A helical minibinder for A-type ATP synthase subunit F

The problem at this site is to cover a broad, mostly nonpolar surface while accommodating the acidic side chains and exposed backbone in the adjoining loops. The target is subunit F of the A-type ATP synthase from a Candidatus Woesearchaeota archaeon, and the 88-residue binder meets it with two helices and a connecting loop.

Target sequence: MVNIAVLGPNEFTVGFQLAGVKETIEVSPEPLKDIEELKKRKDIGIVVVDEKIIESLQEHEREQIEDSVDPVFIPLSTKVEQDSLKRLIKKSIGVELWS

Starting binder: SKAEIRAEMKKTQAEILATAKKFLGIIQEMLAKKQQIIADAGGKLTPKAKRKQKALKRAYAGEIQATFGHLYRLFKFYEILEAMEAAQ

Here is the predicted structure of the unmutated complex.
């Protein structure tokens, strides 16, 4: 059986836990070691990973992760565009909260 | 009002759940296709199968990031609603 894993800081992983992902892993102080352990898992096919973790690595390490197909690593950004969040607030509650 | 904020919080929670299910569905669909590529190659990660898996990653990348971005915005919005409710 092949599964999905999520790697990131607690605030990244907790949302996936709530959505039902079983393999959520809080990143340690040595993120490359965490990534290499995940590469050894034969039961994990896709790793969703906080992009900031990938950006913290050396270029050759990032390239090896980007080239991986077993597992496939999917870096995701947590950056929120201020304008899109302000539009959501205005549409939903009719209050202008931007400054 | 506090009641209006709580109604919006309940609506936002429903949207979070629906969007999270959509996000996981997209990832699970990609995983199934990844596994099918290996099955079609006779259970081995041949050079052709590897190229297909990289192309699959590229094909899904935009939709995965867009759906996650929407989910994350809903999380931030819910935090704002909680703060507004506490201030009432």
């Amino acid at each position: 059986m092949v599964n999905i894993a999520v790697l990131g800081p607690n605030e990244f992983t907790v949302g996936f836990q709530l959505a039902g992902v079983k393999e959520t892993i809080e990143v340690s102080p040595e993120p490359l070691k965490d990534i290499e352990e995940l590469k050894k898992r034969k039961d994990i096919g896709i790793v969703v990973v906080d992009e900031k973790i990938i950006e913290s690595l050396q270029e050759h390490e990032r390239e090896q992760i980007e080239d991986s197909v077993d597992p496939v690593f999917i870096p995701l950004s947590t950056k929120v565009e201020q304008d899109s969040l302000k539009r959501l607030i205005k549409k939903s509650i009719g209050v202008e909260l931007w400054s | 009002s506090k009641a209006e904020i709580r109604a919006e919080m309940k609506k936002t929670q429903a949207e979070i759940l629906a969007t999270a299910k959509k996000f996981l569905g997209i990832i699970q669909e990609m995983l199934a296709k990844k596994q099918q590529i290996i099955a079609d190659a006779g259970g081995k990660l041949t050079p052709k199968a590897k190229r297909k898996q990289k192309a699959l990653k590229r094909a899904y990348a935009g939709e995965i990031q867009a759906t996650f971005g929407h989910l994350y915005r809903l999380f931030k919005f819910y935090e704002i609603l909680e703060a507004m409710e506490a201030a009432q």

Every structure and outcome here is a computed prediction, not a measurement. Each step makes one mutation in the working design, the best binder so far, and is judged against it.

Step 1. Phenylalanine in place of Leu81 probably leaves the binder holding the target just as tightly. The leucine rests against target Ile93, whereas the ring finds no lasting partner. Neighbouring contacts shift in both directions, perhaps cancelling out, and Leu81 stays.

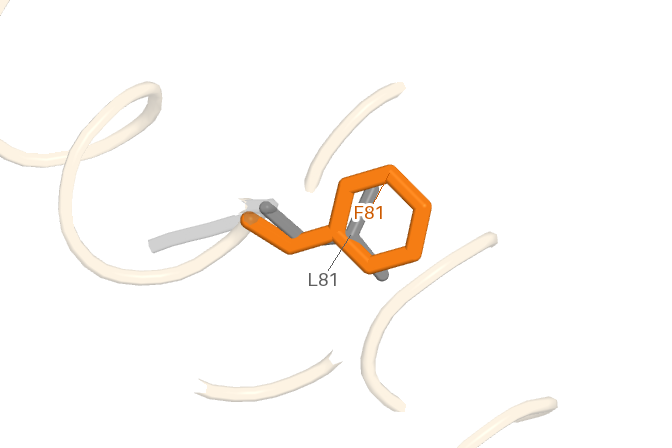
Phenylalanine (orange) in place of Leu81 (gray), with the old binder laid onto the new pose; target residues, blue in other close-ups, are too distant to draw. Throughout, dashed lines are the polar contacts of just the one model drawn; some don't hold up in repeat predictions, and the text doesn't count them.

Step 2. With leucine in place of Glu8, affinity is predicted to hold steady. Glutamate lies against target Ser92 and Ile93, while leucine only grazes Ser92, suggesting that this packing contributes little. Glu8 stays.

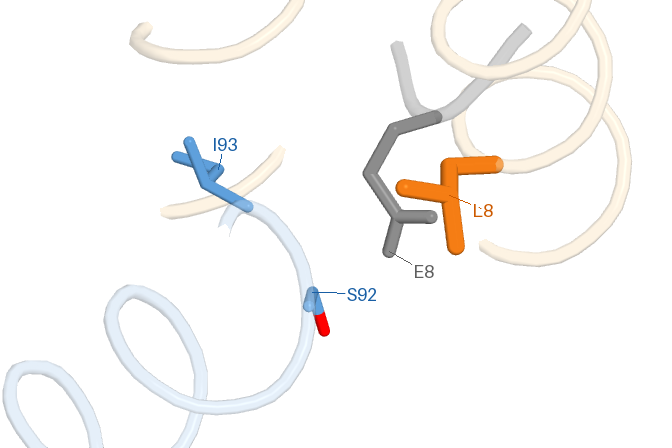
Leucine in place of Glu8, with target Ser92 and Ile93.

Step 3. The variant with methionine in place of Phe75 is modelled as an improved binder and becomes the working design. Both side chains meet target Gly15, where a flexible chain may fit the helix surface more easily than a rigid ring. Elsewhere, binder Lys50 gains a salt bridge to target Asp67, and binder Lys76 leaves target Leu85.

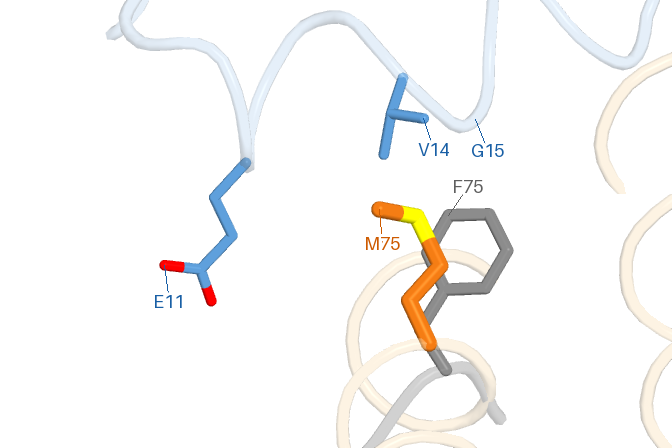
Methionine in place of Phe75, with target Glu11, Val14 and Gly15.

Step 4. Tyrosine in place of Gln65 is expected to loosen binding, so glutamine stays. Glutamine touches target Leu76 and Ser77 and hydrogen-bonds to the Ser77 backbone; tyrosine keeps only Leu76. The new salt bridge also goes, as does packing by binder Ile64 and Met84, so the bulky ring may disturb the wider fit.

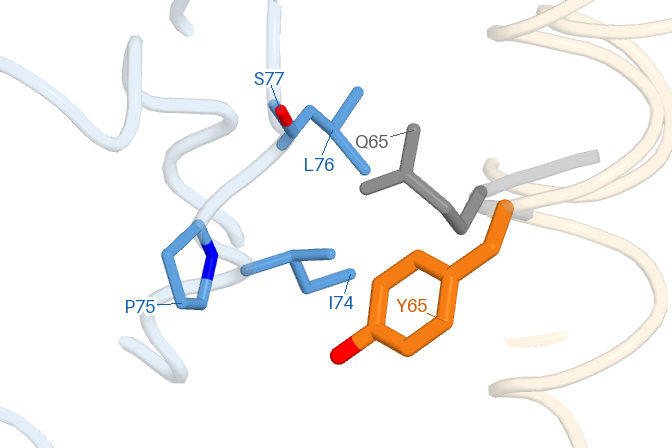
Tyrosine in place of Gln65, with target Ile74, Pro75, Leu76 and Ser77.

Step 5. Tryptophan in place of Phe23 probably leaves binding just as tight. Either ring sits against target Phe16, Val48 and Leu76, so the larger one reaches no new partner. The mutation is set aside.

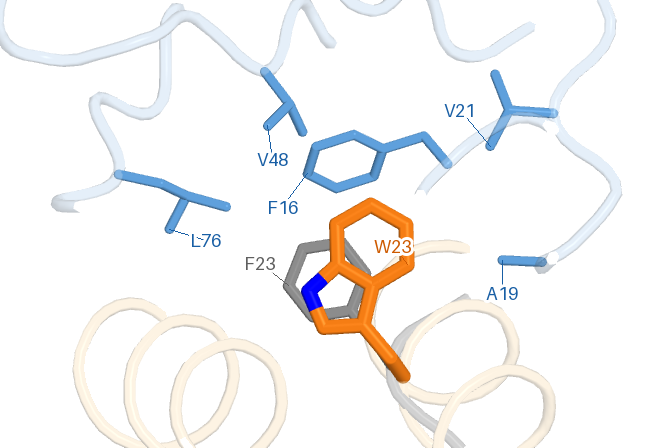
Tryptophan in place of Phe23, with target Phe16, Val48 and Leu76.

Step 6. Should the binder carry lysine in place of Glu8, its computed affinity holds steady. Glutamate here hydrogen-bonds to target Ser92; lysine bonds to that residue's backbone and also reaches Ile93. The sign of the charge seems unimportant, and Glu8 stays.

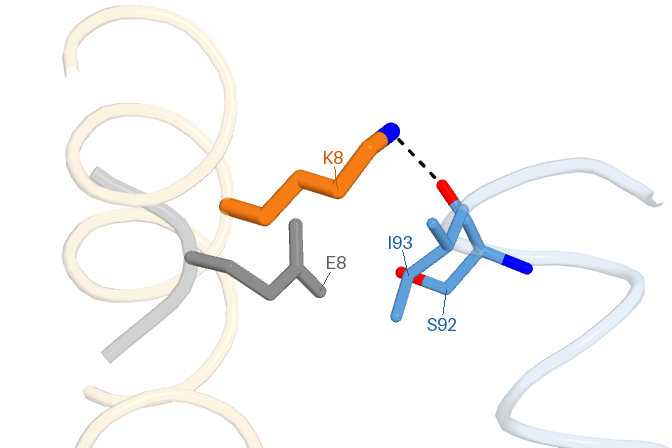
Lysine in place of Glu8, with target Ser92 and Ile93.

Step 7. Methionine in place of Tyr72 gives a better predicted binder and is carried forward. Tyrosine spans target Thr78 and Val80, while methionine touches only Thr78. Binder Phe68 adds target Ser77 and binder Lys76 regains target Leu85, though binder Met75 leaves target Gly15. A slimmer side chain may let its neighbours settle against this loop.

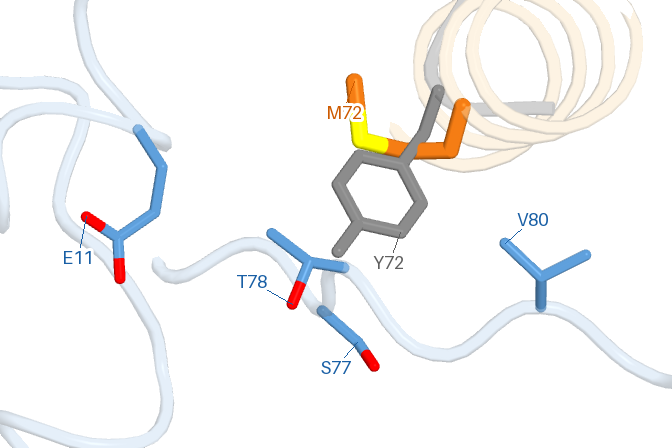
Methionine in place of Tyr72, with target Glu11, Ser77, Thr78 and Val80.

Step 8. The variant with leucine in place of Arg73 is expected to bind as well as the working design. Arginine meets only target Ser84, and leucine adds Leu85 and Leu88 on the same helix. The extra nonpolar contact brings no evident benefit, so Arg73 stays.

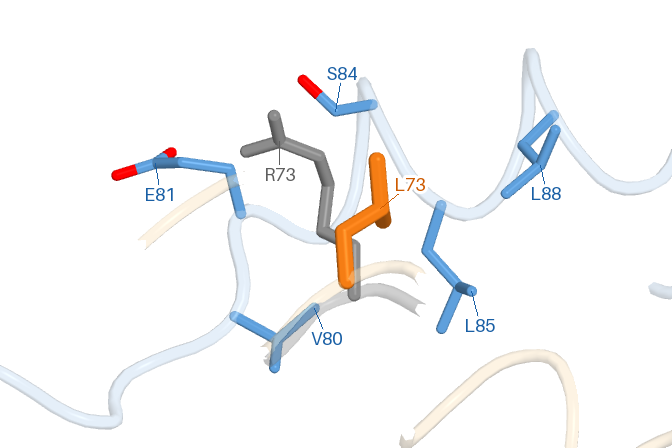
Leucine in place of Arg73, with target Ser84, Leu85 and Leu88.

Step 9. Isoleucine in place of Gln53 probably tightens binding, and it joins the working design. Both residues lie against target Val69, but a branched hydrocarbon is plausibly a better partner for valine than a polar amide. Nearby, binder Lys34 gains a hydrogen bond to the target Gly45 backbone, and binder Lys34 and Leu45 close against target Asp70. The salt bridge from binder Lys50 is lost.

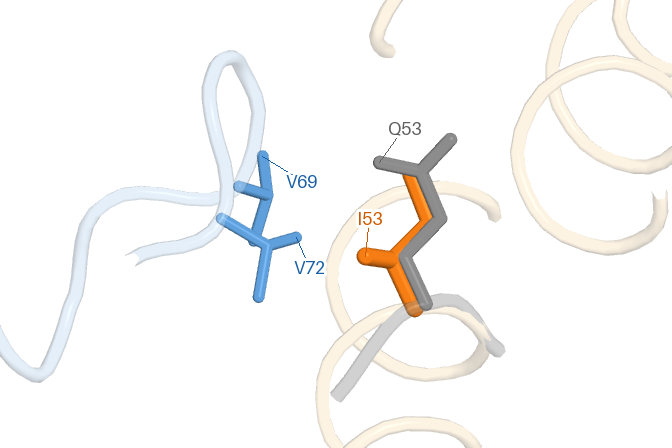
Isoleucine in place of Gln53, with target Val69 and Val72.

Step 10. With leucine in place of Arg73 in this updated design, predicted affinity again holds steady. Leucine once more extends the contact from target Ser84 to Leu85 and Leu88, a reminder that touching more of the target need not help. Arginine remains.

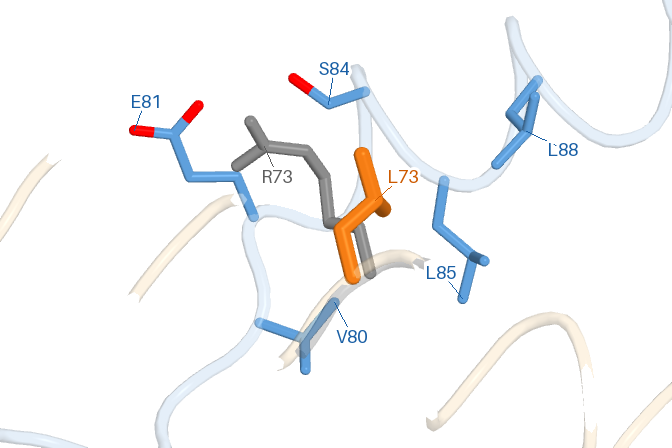
Leucine in place of Arg73, with target Val80, Glu81, Ser84, Leu85 and Leu88.

Step 11. The variant with valine in place of Phe68 is modelled as a weaker binder and is dropped. The ring bridges the target's helical Phe12 and Phe16 and its stretch from Leu76 to Thr78. Valine reaches only Phe16 and Leu76, so although nonpolar it is probably too short to fill this space.

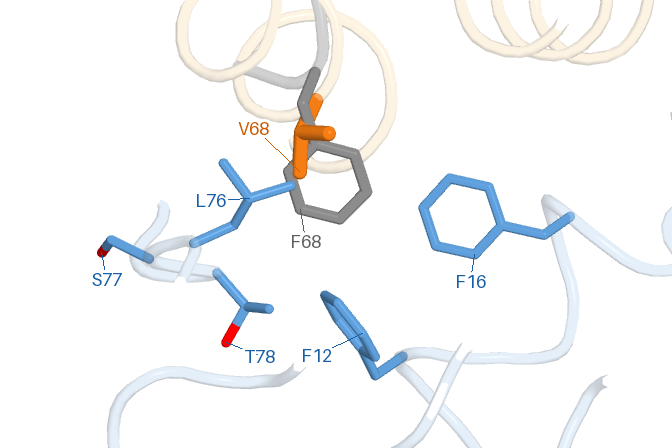
Valine in place of Phe68, with target Phe12, Phe16, Leu76, Ser77 and Thr78.

Step 12. Leucine in place of Phe23 is expected to strengthen binding and is kept. It retains target Phe16 and gives up target Leu76, which binder Ile64 now picks up, while binder Met75 reaches target Val14. Since tryptophan was neutral here, a ring seems tolerated, but the smaller leucine may allow better packing around it.

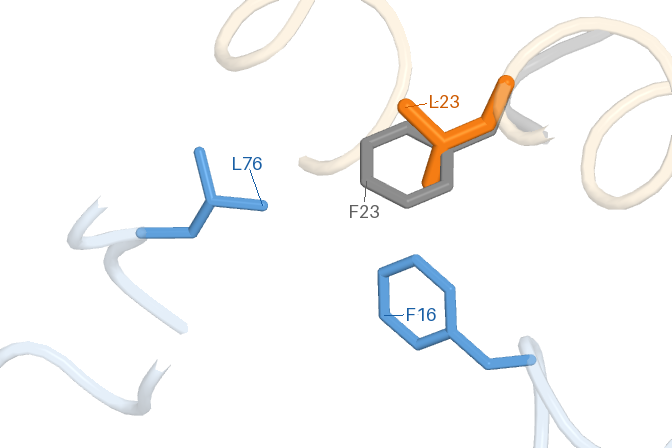
Leucine in place of Phe23, with target Phe16 and Leu76.

Step 13. Glycine in place of Gln35 probably leaves binding about as tight. The contact with target Val2 disappears, while binder Ile27 reaches target Phe16 and binder Lys54 forms a salt bridge with target Asp67. The lost contact appears minor or offset, and Gln35 stays.

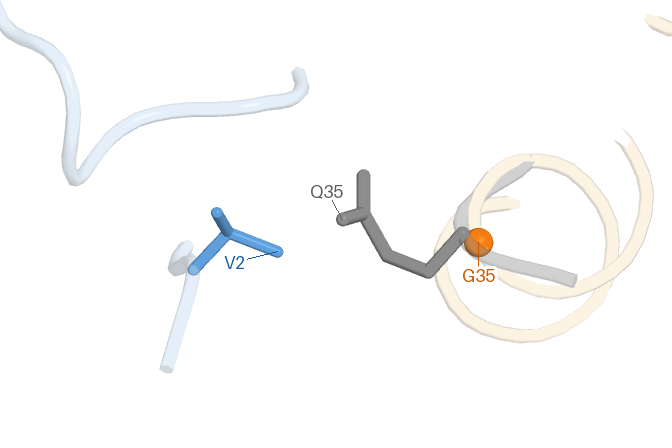
Glycine in place of Gln35, with target Val2.

Step 14. Should the binder carry alanine in place of Arg73, its predicted affinity hardly moves. Even alanine touches target Ser84, and binder Leu74 and Phe77 add contacts along that helix. Arginine is retained, though neither its length nor its charge seems necessary.

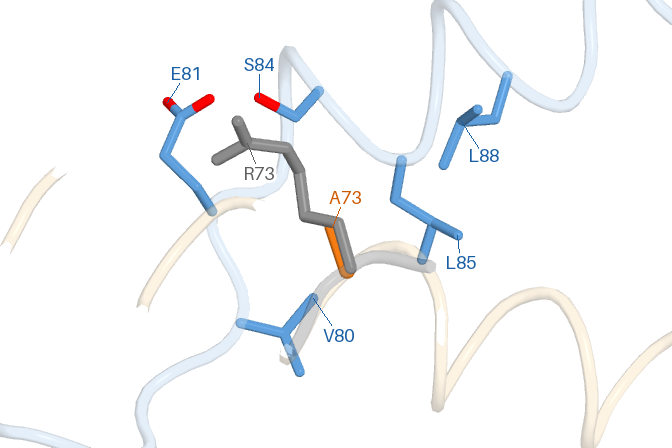
Alanine in place of Arg73, with target Ser84, Leu85 and Leu88.

Step 15. The variant with leucine in place of Gln35 is computed to match the working design and is not adopted. Both side chains touch target Val2, and the gains elsewhere repeat those seen with glycine. This position appears fairly indifferent to its side chain.

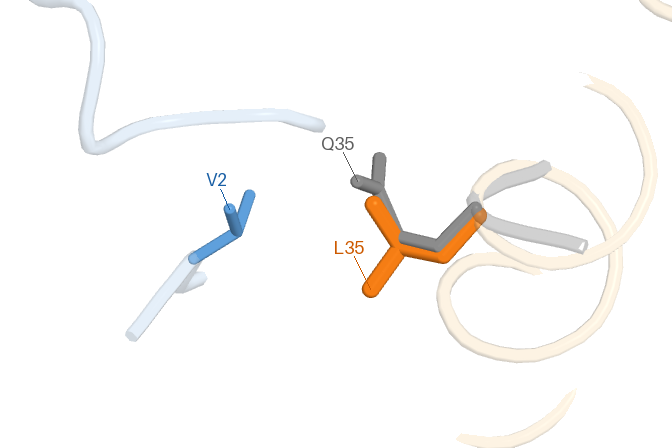
Leucine in place of Gln35, with target Val2.

Step 16. With isoleucine in place of Gln65, the binder is expected to bind equally well. Isoleucine loses the hydrogen bond to the target Ser77 backbone and only brushes target Leu76. That bond therefore looks dispensable, and tyrosine's penalty more likely reflects its size or shape. Gln65 stays.

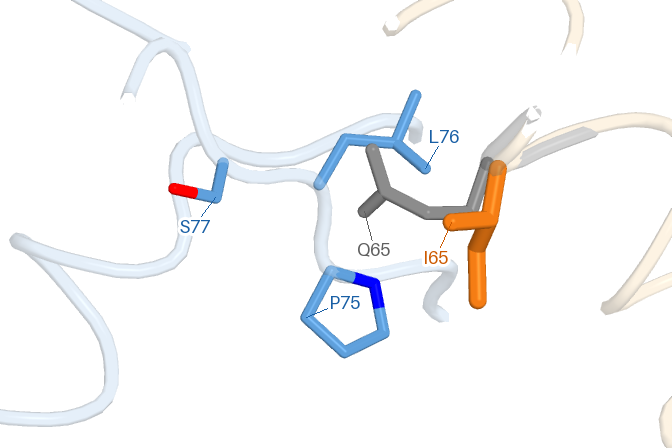
Isoleucine in place of Gln65, with target Pro75, Leu76 and Ser77.

Step 17. Leucine in place of Met72 probably leaves binding unchanged. Each rests on target Thr78, suggesting that the earlier gain comes from trading tyrosine for a medium-sized nonpolar chain, with no special need for sulfur. Methionine stays.

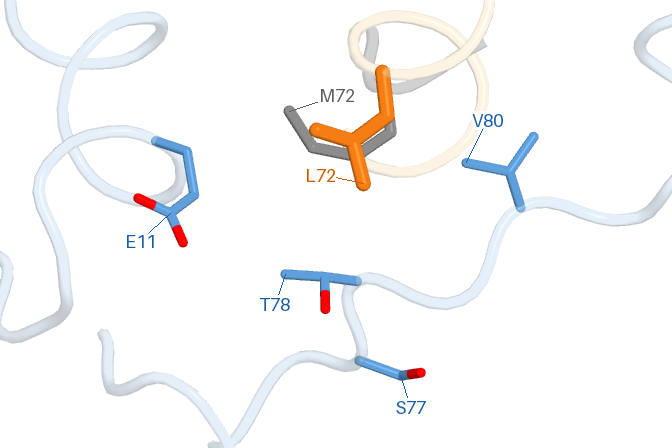
Leucine in place of Met72, with target Glu11, Ser77, Thr78 and Val80.

Step 18. With lysine in place of Leu71, affinity is predicted to stay level. Both residues merely skim target Gly15, so the charge can presumably remain in water. A few contacts rearrange elsewhere, and Leu71 is retained.

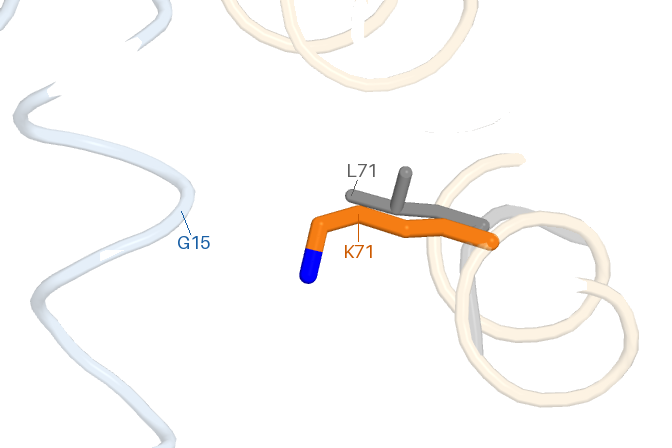
Lysine in place of Leu71, with target Gly15.

The best design of the series carries leucine in place of Phe23, isoleucine in place of Gln53, and methionine in place of both Tyr72 and Phe75. It is predicted to be a far better binder than the start, with a confidently modelled interface.

Final binder: SKAEIRAEMKKTQAEILATAKKLLGIIQEMLAKKQQIIADAGGKLTPKAKRKIKALKRAYAGEIQATFGHLMRLMKFYEILEAMEAAQ

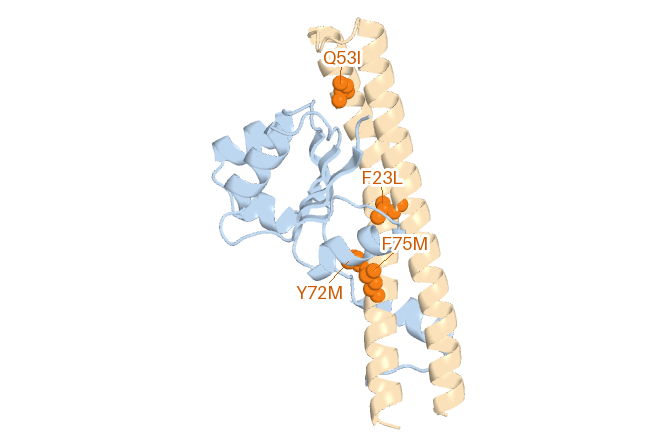
The final complex, with the target pale blue, the binder pale orange and the side chains that differ from the start as orange spheres.

The predictions favor a nonpolar face with polar contacts at its edge. On the binder's first helix, Leu24, Ile27, Met30 and Leu31 cover a target patch that includes Ile4, Val21, Ile46 and Ile74. On the second, binder Ile64 meets target Ile74 and Leu76, and binder Phe77 lies against target Leu88, Ile89 and Ile93. Binder Lys34 pairs with target Asp70, and binder Lys57 hydrogen-bonds to the target Phe73 backbone. None of these binder positions is varied, so their roles rest on the modelled structure alone.

Among the binder positions tested, the predictions favor a large aromatic ring at 68, leucine over a ring at 23, and isoleucine over glutamine at 53, facing target Val69. They prefer methionine or leucine at 72 and methionine at 75 to the original aromatics. Positions 8, 35, 71, 73 and 81 tolerate the substitutions tried without benefit. The changes they argue against are shrinking Phe68 to valine and placing a bulky tyrosine at 65.